The starting design is an antibody Fv against a calcium-binding protein from an unclassified Mesorhizobium, possibly a single domain of it. Structures and binding effects here are all computed predictions, with nothing measured.

Target: MVARTFSFNSTLKAGNVAKITNFNVAEDKIQLDHTVFTGLQPGALPAGEFHIGKGAHDSTDHIIYYSSTGALSFDIDGTGSSHQVQFATLAPHLSHTASSFVVA

Starting Fv: VH: QVQLVQSGAEVKKPGASVKVSCKASGYTFTKSDIHWVRQAPGQGLEWMGETFYENYTTTYNEKFKGKATMTRDTSTSTAYMELSSLRSEDTAVYYCTIQRYDETYLSYWGQGTLVTVSS VL: DIVMTQTPLSLSVTPGQPASISCRSSQSLLEYGVGDMLEWYLQKPGQSPKLLIYKASNRFSGVPDRFSGSGSGTDFTLKISRVEAEDVGVYYCFQNFSRYSTFGQGTKLEIK

The predicted pose of the binder on its target:
């Protein structure tokens, strides 16, 4: 039962989507590099910055998990004009909350 | 057998409201996203929005924000879509449809509910 | 919003002949590790829409094998290898990729 940390510190672009099929919500963390995920503050991800859905539902949603497909995306401005960028694919239907994420 | 049975046709005057129901059976209602789709007479299909089963949040097509309200009652396995301040342009057939737990697509559709708004 | 553009908007086909319908999206519909979030629906006269194809190329249960979907990213095609009288109706492409889902304009298929 060793907690694992999956670090995302590479440029967000179409060739850089990680697939993590064995993520354990109870034990594991996803670490987001604040220089890559611009606008996120180091530390715990605030609950208001995480959303389950196909995209942001307000201007503060920055980390989006689409439960039906497992897609995990970053949206710099939430419901603003910038498109979200997928950075990972996890298993579908994980019971994620903001606590799965840490900004470093 | 999955079924979505919608409430019957409605005739309304401008300014009124209408609440369309969509009763589900034959699957786990609490593990499906519910979509609503509009079709005006002689026109194509238009997505109105969806309600996610995980958090009960609703994403509305911007055209219908403030016009449509989508809710569900898990105790009766029934979804609802309410239209307010009806105008003649709201005359259409309204469909409920579902995206089940293990699906990425709209697998089953209600029979549609005609809402007619005329003065 | 992602714009879905279908061509042609109507088709008239002799029974037994092939038909092909194009759908172009204004953005890529590819969800990495999952597939293209593109679906095809048929609405027969007087009926509710019914799913034909999901993830661009997968036939839904019960759909005859004369229907096939292809394409990726932004360009998608629905083909009917031999059109039958029961295939009459309006065909819609649909994206379930973005926060706001959208349909194409529809393609009406008629028998001549």
């Amino acid at each position: 039962m060793v907690a694992r940390t999956f670090s995302f510190n590479s440029t967000l672009k179409a060739g850089n989507v990680a697939k993590i099929t064995n993520f354990n919500v109870a034990e594991d963390k996803i670490q987001l590099d604040h220089t890559v995920f611009t606008g996120l503050q180091p530390g715990a991800l605030p609950a208001g910055e995480f959303h389950i859905g196909k995209g942001a539902h307000d201007s503060t949603d920055h980390i989006i998990y689409y439960s039906s497909t497992g897609a995990l995306s970053f949206d710099i401005d939430g419901t603003g004009s910038s498109h979200q960028v997928q950075f990972a694919t996890l298993a579908p239907h994980l019971s994620h909350t903001a606590s799965s994420f840490v900004v470093a | 057998q999955v079924q979505l049975v919608q409430s019957g046709a409605e005739v309304k005057k401008p300014g009124a409201s209408v609440k369309v129901s969509c009763k589900a059976s034959g699957y786990t209602f609490t593990k499906s996203d519910i979509h609503w789709v509009r079709q005006a007479p002689g026109q194509g299909l238009e997505w109105m929005g969806e309600t996610f089963y995980e958090n009960y949040t609703t994403t509305y097509n911007e055209k219908f924000k403030g016009k449509a309200t989508m809710t569900r009652d898990t105790s009766t396995s029934t979804a609802y879509m309410e239209l307010s301040s009806l105008r003649s342009e709201d005359t259409a057939v309204y469909y409920c449809t579902i995206q089940r737990y293990d699906e990425t697509y709209l697998s089953y559709w209600g029979q549609g509910t005609l809402v007619t708004v005329s003065s | 919003d992602i714009v879905m553009t279908q061509t042609p908007l109507s088709l008239s086909v002799t029974p037994g002949q092939p038909a092909s319908i194009s759908c172009r999206s204004s953005q890529s519909l590819l969800e990495y590790g999952v597939g293209d979030m593109l679906e095809w629906y048929l609405q027969k006269p007087g009926q509710s829409p019914k799913l034909l194809i999901y993830k661009a190329s997968n036939r839904f249960s019960g759909v005859p094998d004369r229907f096939s979907g292809s394409g990726s990213g932004t360009d998608f095609t629905l083909k009917i290898s031999r059109v039958e009288a029961e295939d009459v109706g309006v065909y819609y492409c649909f994206q379930n990729f973005s926060r706001y889902s959208t349909f194409g304009q529809g393609t009406k298929l008629e028998i001549k």

Numbering is sequential along each chain. Antibody residues are marked HC (heavy chain) or LC (light chain), and unmarked residues are the target's.

CDR-H2 lies along H51 to K54, CDR-H3 reaches Y66, S68 and H93, and CDR-L1 covers V17, T69, A71 and Q86. The loop residue K54 forms a salt bridge with HC E50 and hydrogen bonds with LC N96, LC S98 and LC S101. Each variant is built on and compared with the reference, the best design so far.

## Variant 1: CDR-H3 and CDR-L3

It would seem that HC Y101→V, LC N96→D and LC S101→D leave predicted affinity far lower. The original residues hold H93 and K54. Although aspartates might be expected to suit a lysine, the variant has no reliable pose to show what goes wrong.

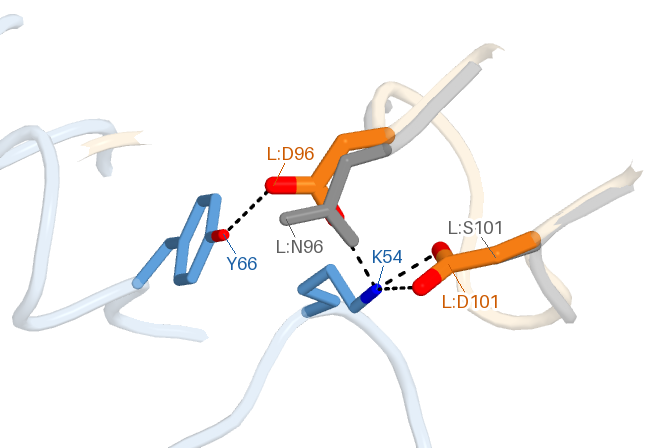
LC N96→D and LC S101→D near K54 and Y66, with old side chains gray, new ones orange and target residues blue. Dashes in these pictures mark polar contacts in a single prediction; the description keeps to bonds found in a majority of the models.

## Variant 2: CDR-L1

With LC Y32→R in place, predicted binding is weaker than for the reference. Arginine keeps the backbone hydrogen bonds to Q86 and T89 and adds a bond to the A14 backbone, but no longer rests against Q86. This partly nonpolar patch may prefer a flat ring to a flexible, charged chain.

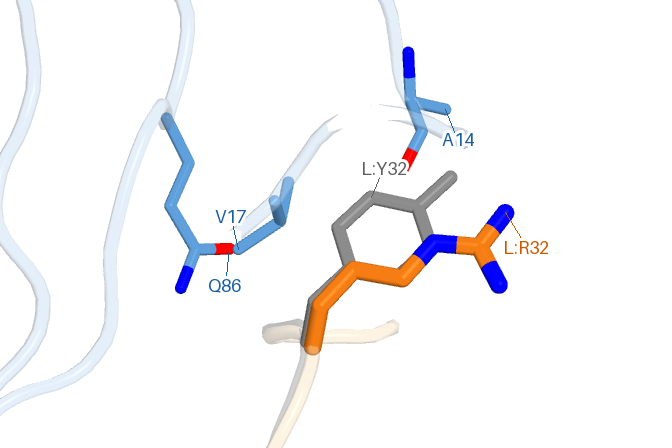
LC Y32→R beside A14, V17 and Q86.

## Variant 3: CDR-L1

Checked in silico, LC E31→I looks like an upgrade. Glutamate hydrogen bonds to T69 and touches A71, whereas isoleucine packs against Y66 and T69. LC M37 and LC N96 also gain contacts with Y66, while HC Q99 loses its bond to it. Covering this uncharged surface probably costs less with isoleucine than with a carboxylate that must shed water. The variant becomes the reference.

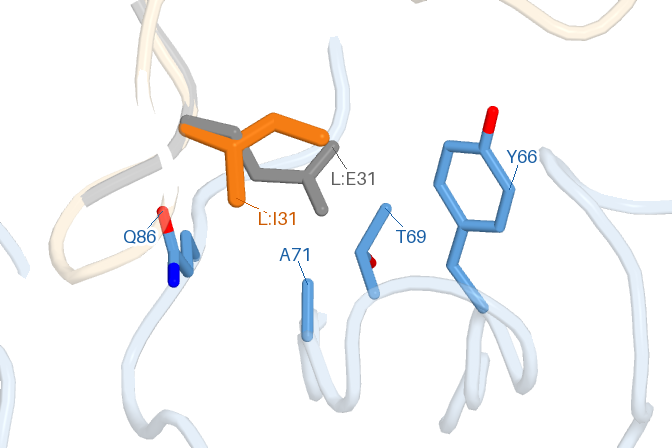
LC E31→I among Y66, T69, A71 and Q86.

## Variant 4: CDR-H2 and CDR-H3

The computed affinity conferred by HC Y56→G, HC T57→I and HC E103→T roughly equals that of the reference. Isoleucine turns a glancing contact into packing against H51 and H57, while the other two positions contribute little before or after. Lost packing between HC Y53 and H93 may offset the gain. The mutations are not kept.

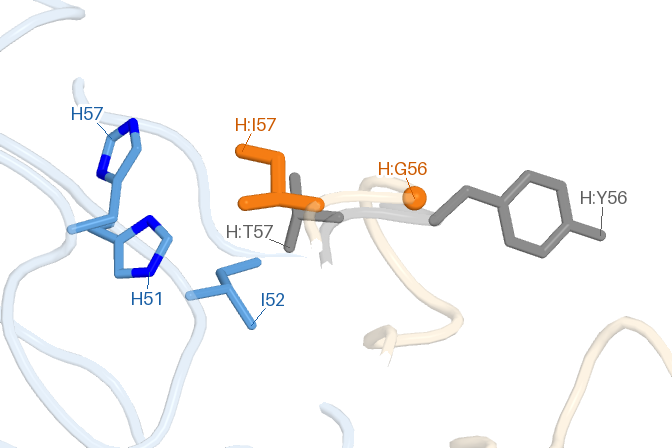
HC T57→I and HC Y56→G near H51, I52 and H57.

## Variant 5: CDR-H2 and CDR-L1

It would seem that HC Y56→G, HC T57→I and LC G33→D leave predicted affinity higher. The HC changes behave as in variant 4. Where glycine only grazes K19 and T89, aspartate packs against both and hydrogen bonds to T89, and its charge may complement the lysine. That makes it a plausible contributor, though it is not tested alone. All three mutations enter the reference.

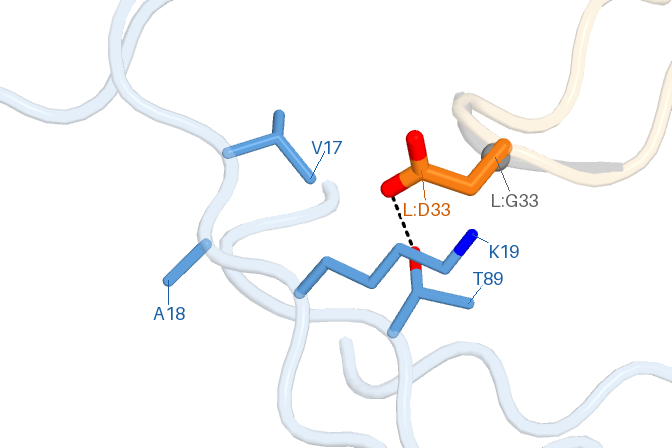
LC G33→D beside V17, A18, K19 and T89.

## Variant 6: CDR-H2

With HC F52→I in place, modelled binding is about the same as for the reference. The ring's packing on G53 and K54 gives way to faint contact with target I52 and G53, suggesting that the ring is dispensable. The reference is unchanged.

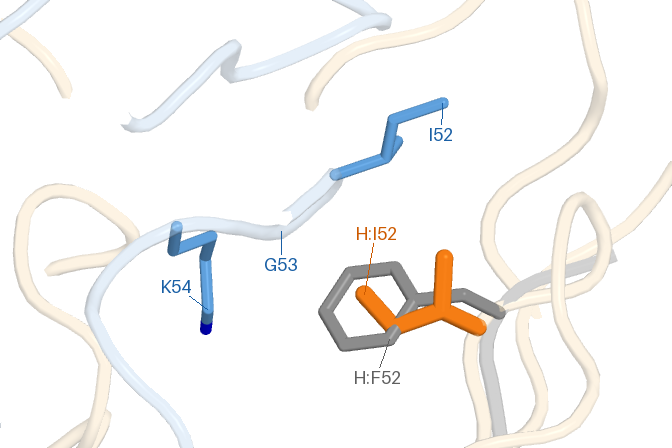
HC F52→I next to target I52, G53 and K54.

## Variant 7: CDR-L1 and CDR-L3

Checked in silico, LC Q27→T, LC V34→L and LC R99→L look like a major downgrade. The original residues lie against H83, T69 and the G55/T79 pair, respectively. No trustworthy pose emerges, so contacts cannot explain the drop.

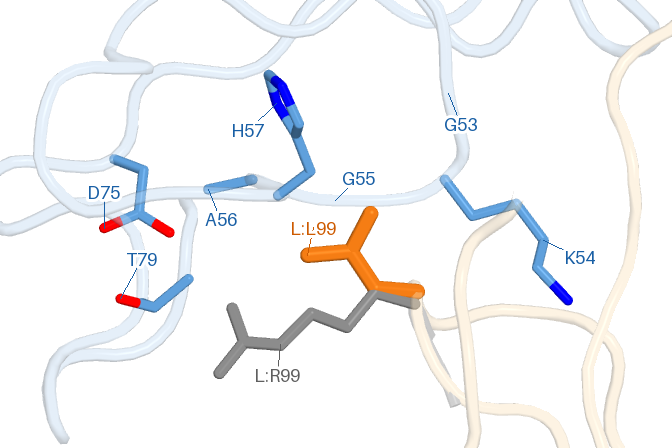
LC R99→L near G55, A56, D75 and T79, with the variant laid onto the earlier design's pose.

## Variant 8: CDR-H2 and CDR-L3

The predicted affinity conferred by HC F52→Q, HC N55→G and LC R99→N trails that of the reference. Glutamine bonds to the I52 backbone as glycine gives up such a bond. Asparagine bonds to the G55 and A56 backbone but lacks arginine's reach to T79. LC M37 also leaves Y66 and T69, and HC Y53 loses its bond to H93, so the new bonds apparently fail to cover the losses.

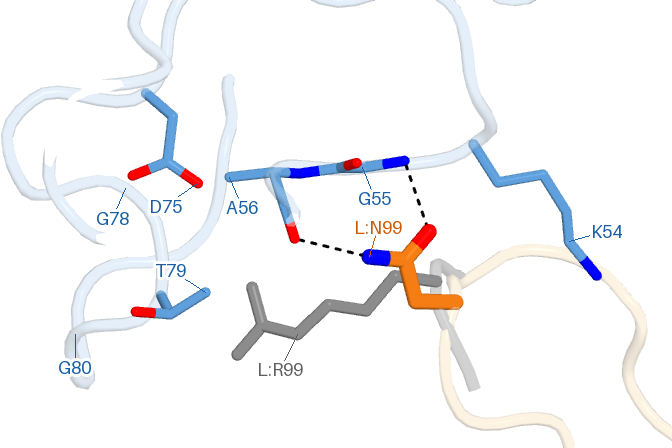
LC R99→N near K54, G55, A56 and T79.

## Variant 9: CDR-H3

It would seem that HC Y101→F leaves computed affinity about where it was. Both rings pack against H93 and the backbone hydrogen bond persists, so the hydroxyl appears unnecessary. The reference keeps tyrosine.

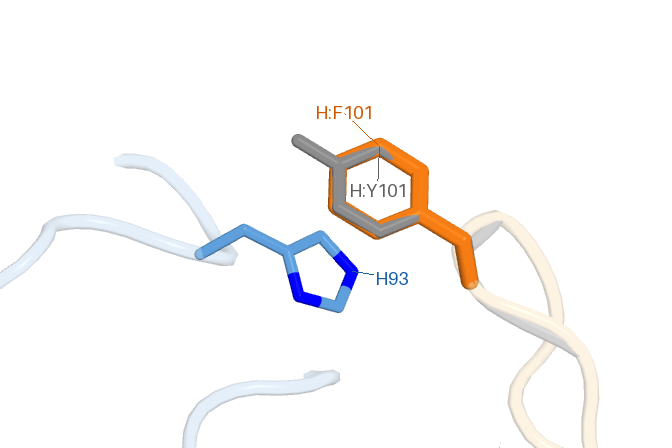
HC Y101→F against H93.

## Variant 10: CDR-H2, CDR-H3 and CDR-L3

With HC I57→V, HC D102→E and LC S101→R in place, predicted binding is much weaker than for the reference. Valine loses H51, and glutamate loses a faint contact with H93. Arginine replaces a hydrogen bond to K54 with a nearby positive charge, and the HC E50 salt bridge disappears, as does LC I31 packing. Repulsion is a likely contributor.

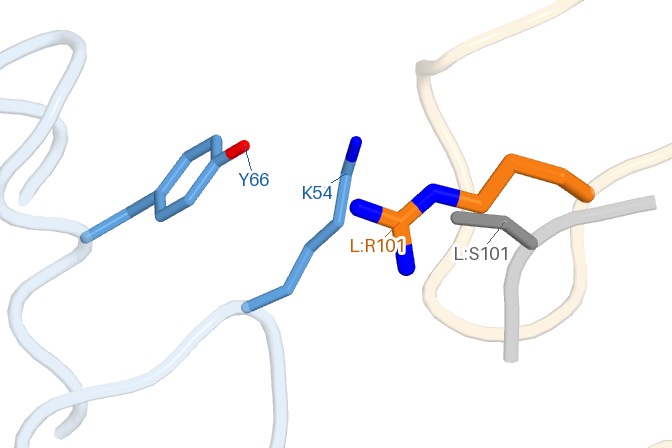
LC S101→R near K54 and Y66.

## Variant 11: CDR-H3 and CDR-L3

Checked in silico, HC Y101→S, HC T104→D and LC R99→T look like a steep downgrade. Serine keeps the backbone bond to H93 but not the packing, and threonine merely brushes the K54 loop. Aspartate stays marginal near S68, which loses its bond to HC Q99. Shortening two large side chains probably leaves too little surface in contact.

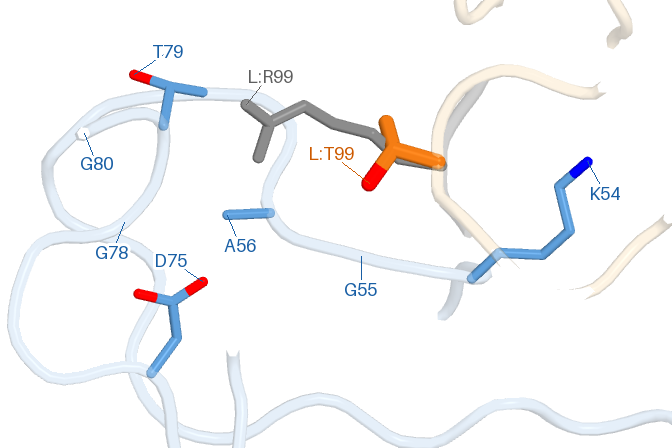
LC R99→T near K54, G55, A56 and T79.

## Variant 12: CDR-L1

The modelled affinity conferred by LC I31→H falls far below that of the reference. Isoleucine sits against Y66 and T69, where a rigid, polar ring may fit poorly. With no dependable pose, that explanation is tentative.

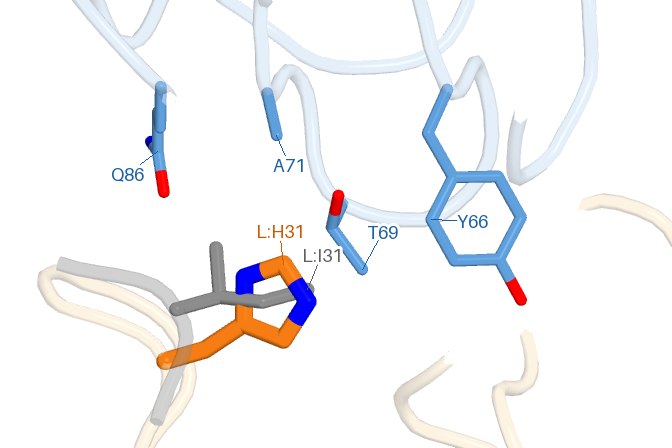
LC I31→H near Y66, T69, A71 and Q86.

## Variant 13: CDR-H2, CDR-H3 and CDR-L1

It would seem that HC F52→I, HC L106→P and LC L29→V leave predicted affinity higher. HC I52 now packs against target I52. HC E54 gains packing on S67, HC T104 gains T69, and LC I31 shifts from T69 to A71, while LC M37 loses its contacts. The isoleucine alone is neutral in variant 6, and the other two positions make no steady target contact, so they may act by reshaping their loops. This becomes the reference.

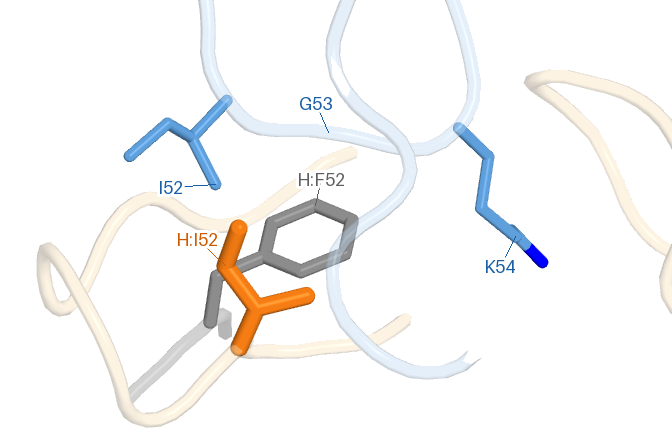
HC F52→I beside target I52, G53 and K54.

## Variant 14: CDR-L1 and CDR-L3

With LC Q27→R, LC I31→V and LC N96→Y in place, computed binding is far weaker than for the reference. Arginine gains packing on H83, but the shorter valine only skims Y66 and A71. Tyrosine keeps the backbone bond to Y66 while losing asparagine's side-chain bonds to K54 and Y66. These central losses seem to outweigh the peripheral gain.

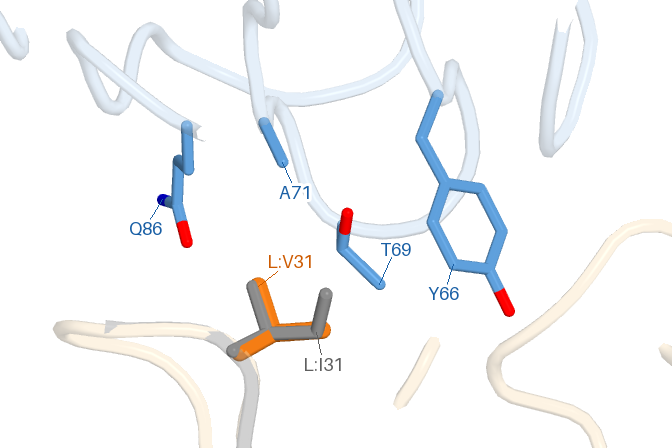
LC I31→V among Y66, T69, A71 and Q86.

## Variant 15: CDR-H2 and CDR-L3

Checked in silico, HC E50→S, LC S98→G and LC S101→A look like a severe downgrade. Glycine preserves the backbone bond to K54, but the other mutations remove the salt bridge and a hydroxyl partner. An enclosed lysine left short of polar partners is probably costly.

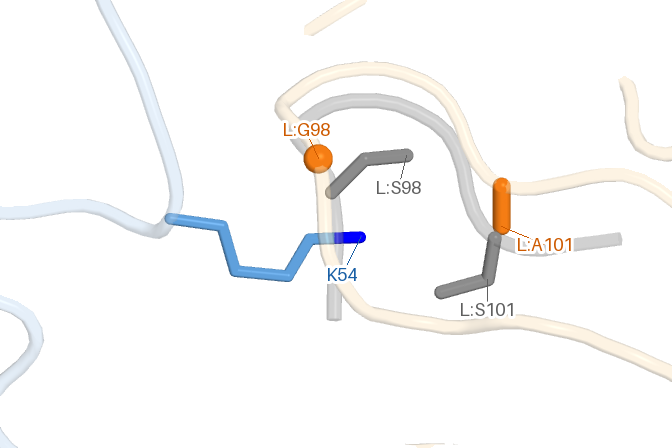
LC S98→G and LC S101→A around K54.

## Variant 16: CDR-L1 and CDR-L3

The predicted affinity conferred by LC I31→L, LC Y32→G and LC S101→T trails that of the reference by a wide margin. Threonine still bonds to K54, but leucine trades Y66 for T69. Glycine loses tyrosine's packing and both backbone bonds, and neighboring LC D33 lets go of T89. CDR-L1 appears to lose much of its hold.

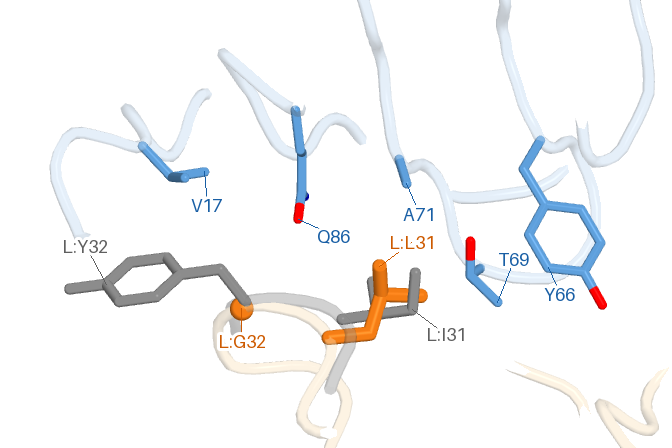
LC I31→L and LC Y32→G near V17, Y66, T69, A71 and Q86.

## Variant 17: CDR-L1

It would seem that LC Q27→I leaves modelled affinity essentially unchanged. Either residue only grazes H83, which probably explains why polarity matters so little. The mutation is not kept.

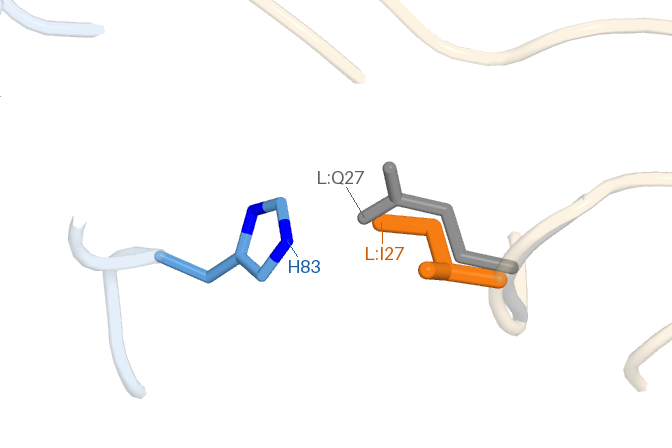
LC Q27→I near H83.

## Variant 18: CDR-H2, CDR-L1 and CDR-L3

With HC N55→H, LC Y32→N and LC N96→D in place, predicted binding is much weaker than for the reference. Histidine keeps the I52 backbone bond and adds packing on H51, while aspartate forms a salt bridge with K54. Asparagine, like arginine in variant 2, bonds to the A14 backbone but loses packing on Q86. The missing ring may contribute, but these largely favorable contacts do not explain so large a drop.

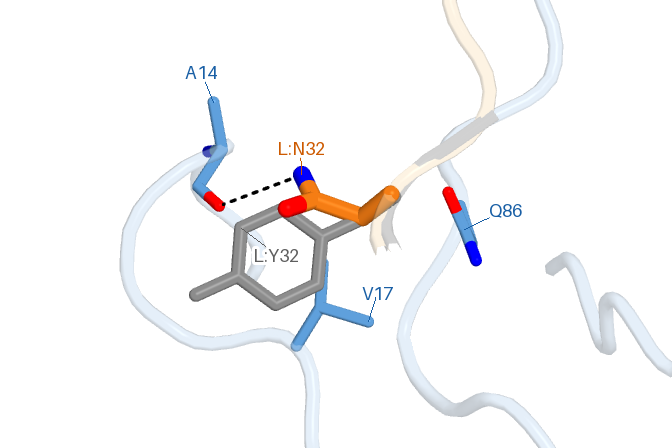
LC Y32→N beside A14, V17 and Q86.

## The resulting design

The best design is variant 13, which has a confidently modelled interface and is predicted to bind far better than the start. It carries HC F52→I, HC Y56→G, HC T57→I, HC L106→P, LC L29→V, LC E31→I and LC G33→D.

Final Fv: VH: QVQLVQSGAEVKKPGASVKVSCKASGYTFTKSDIHWVRQAPGQGLEWMGETIYENGITTYNEKFKGKATMTRDTSTSTAYMELSSLRSEDTAVYYCTIQRYDETYPSYWGQGTLVTVSS VL: DIVMTQTPLSLSVTPGQPASISCRSSQSVLIYDVGDMLEWYLQKPGQSPKLLIYKASNRFSGVPDRFSGSGSGTDFTLKISRVEAEDVGVYYCFQNFSRYSTFGQGTKLEIK

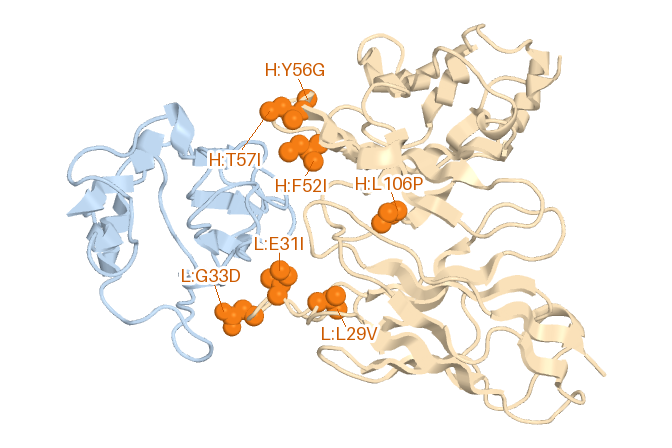
The final complex, with the target pale blue, the binder pale orange and side chains that differ from the start as orange spheres.

Around K54, the predictions favor one acidic partner, HC E50, supported by neutral polar side chains at LC N96 and LC S101. In CDR-L1 they favor isoleucine at LC 31 against Y66 and A71, and tyrosine at LC 32 over V17 and Q86. LC D33 near K19 and T89, and HC I52 and HC I57 against the H51 to H57 stretch, belong to favored combinations. An aromatic ring at HC 101 appears to suit H93, and the long LC R99 spans G55 and T79.

The predictions argue against putting positive charge beside K54, stripping away its partners, or placing glutamate or histidine at LC 31. Both variants that add acids beside K54 also fare badly, though other mutations share the blame. Extra hydrogen bonds that come at the expense of packing bring no predicted benefit in these variants.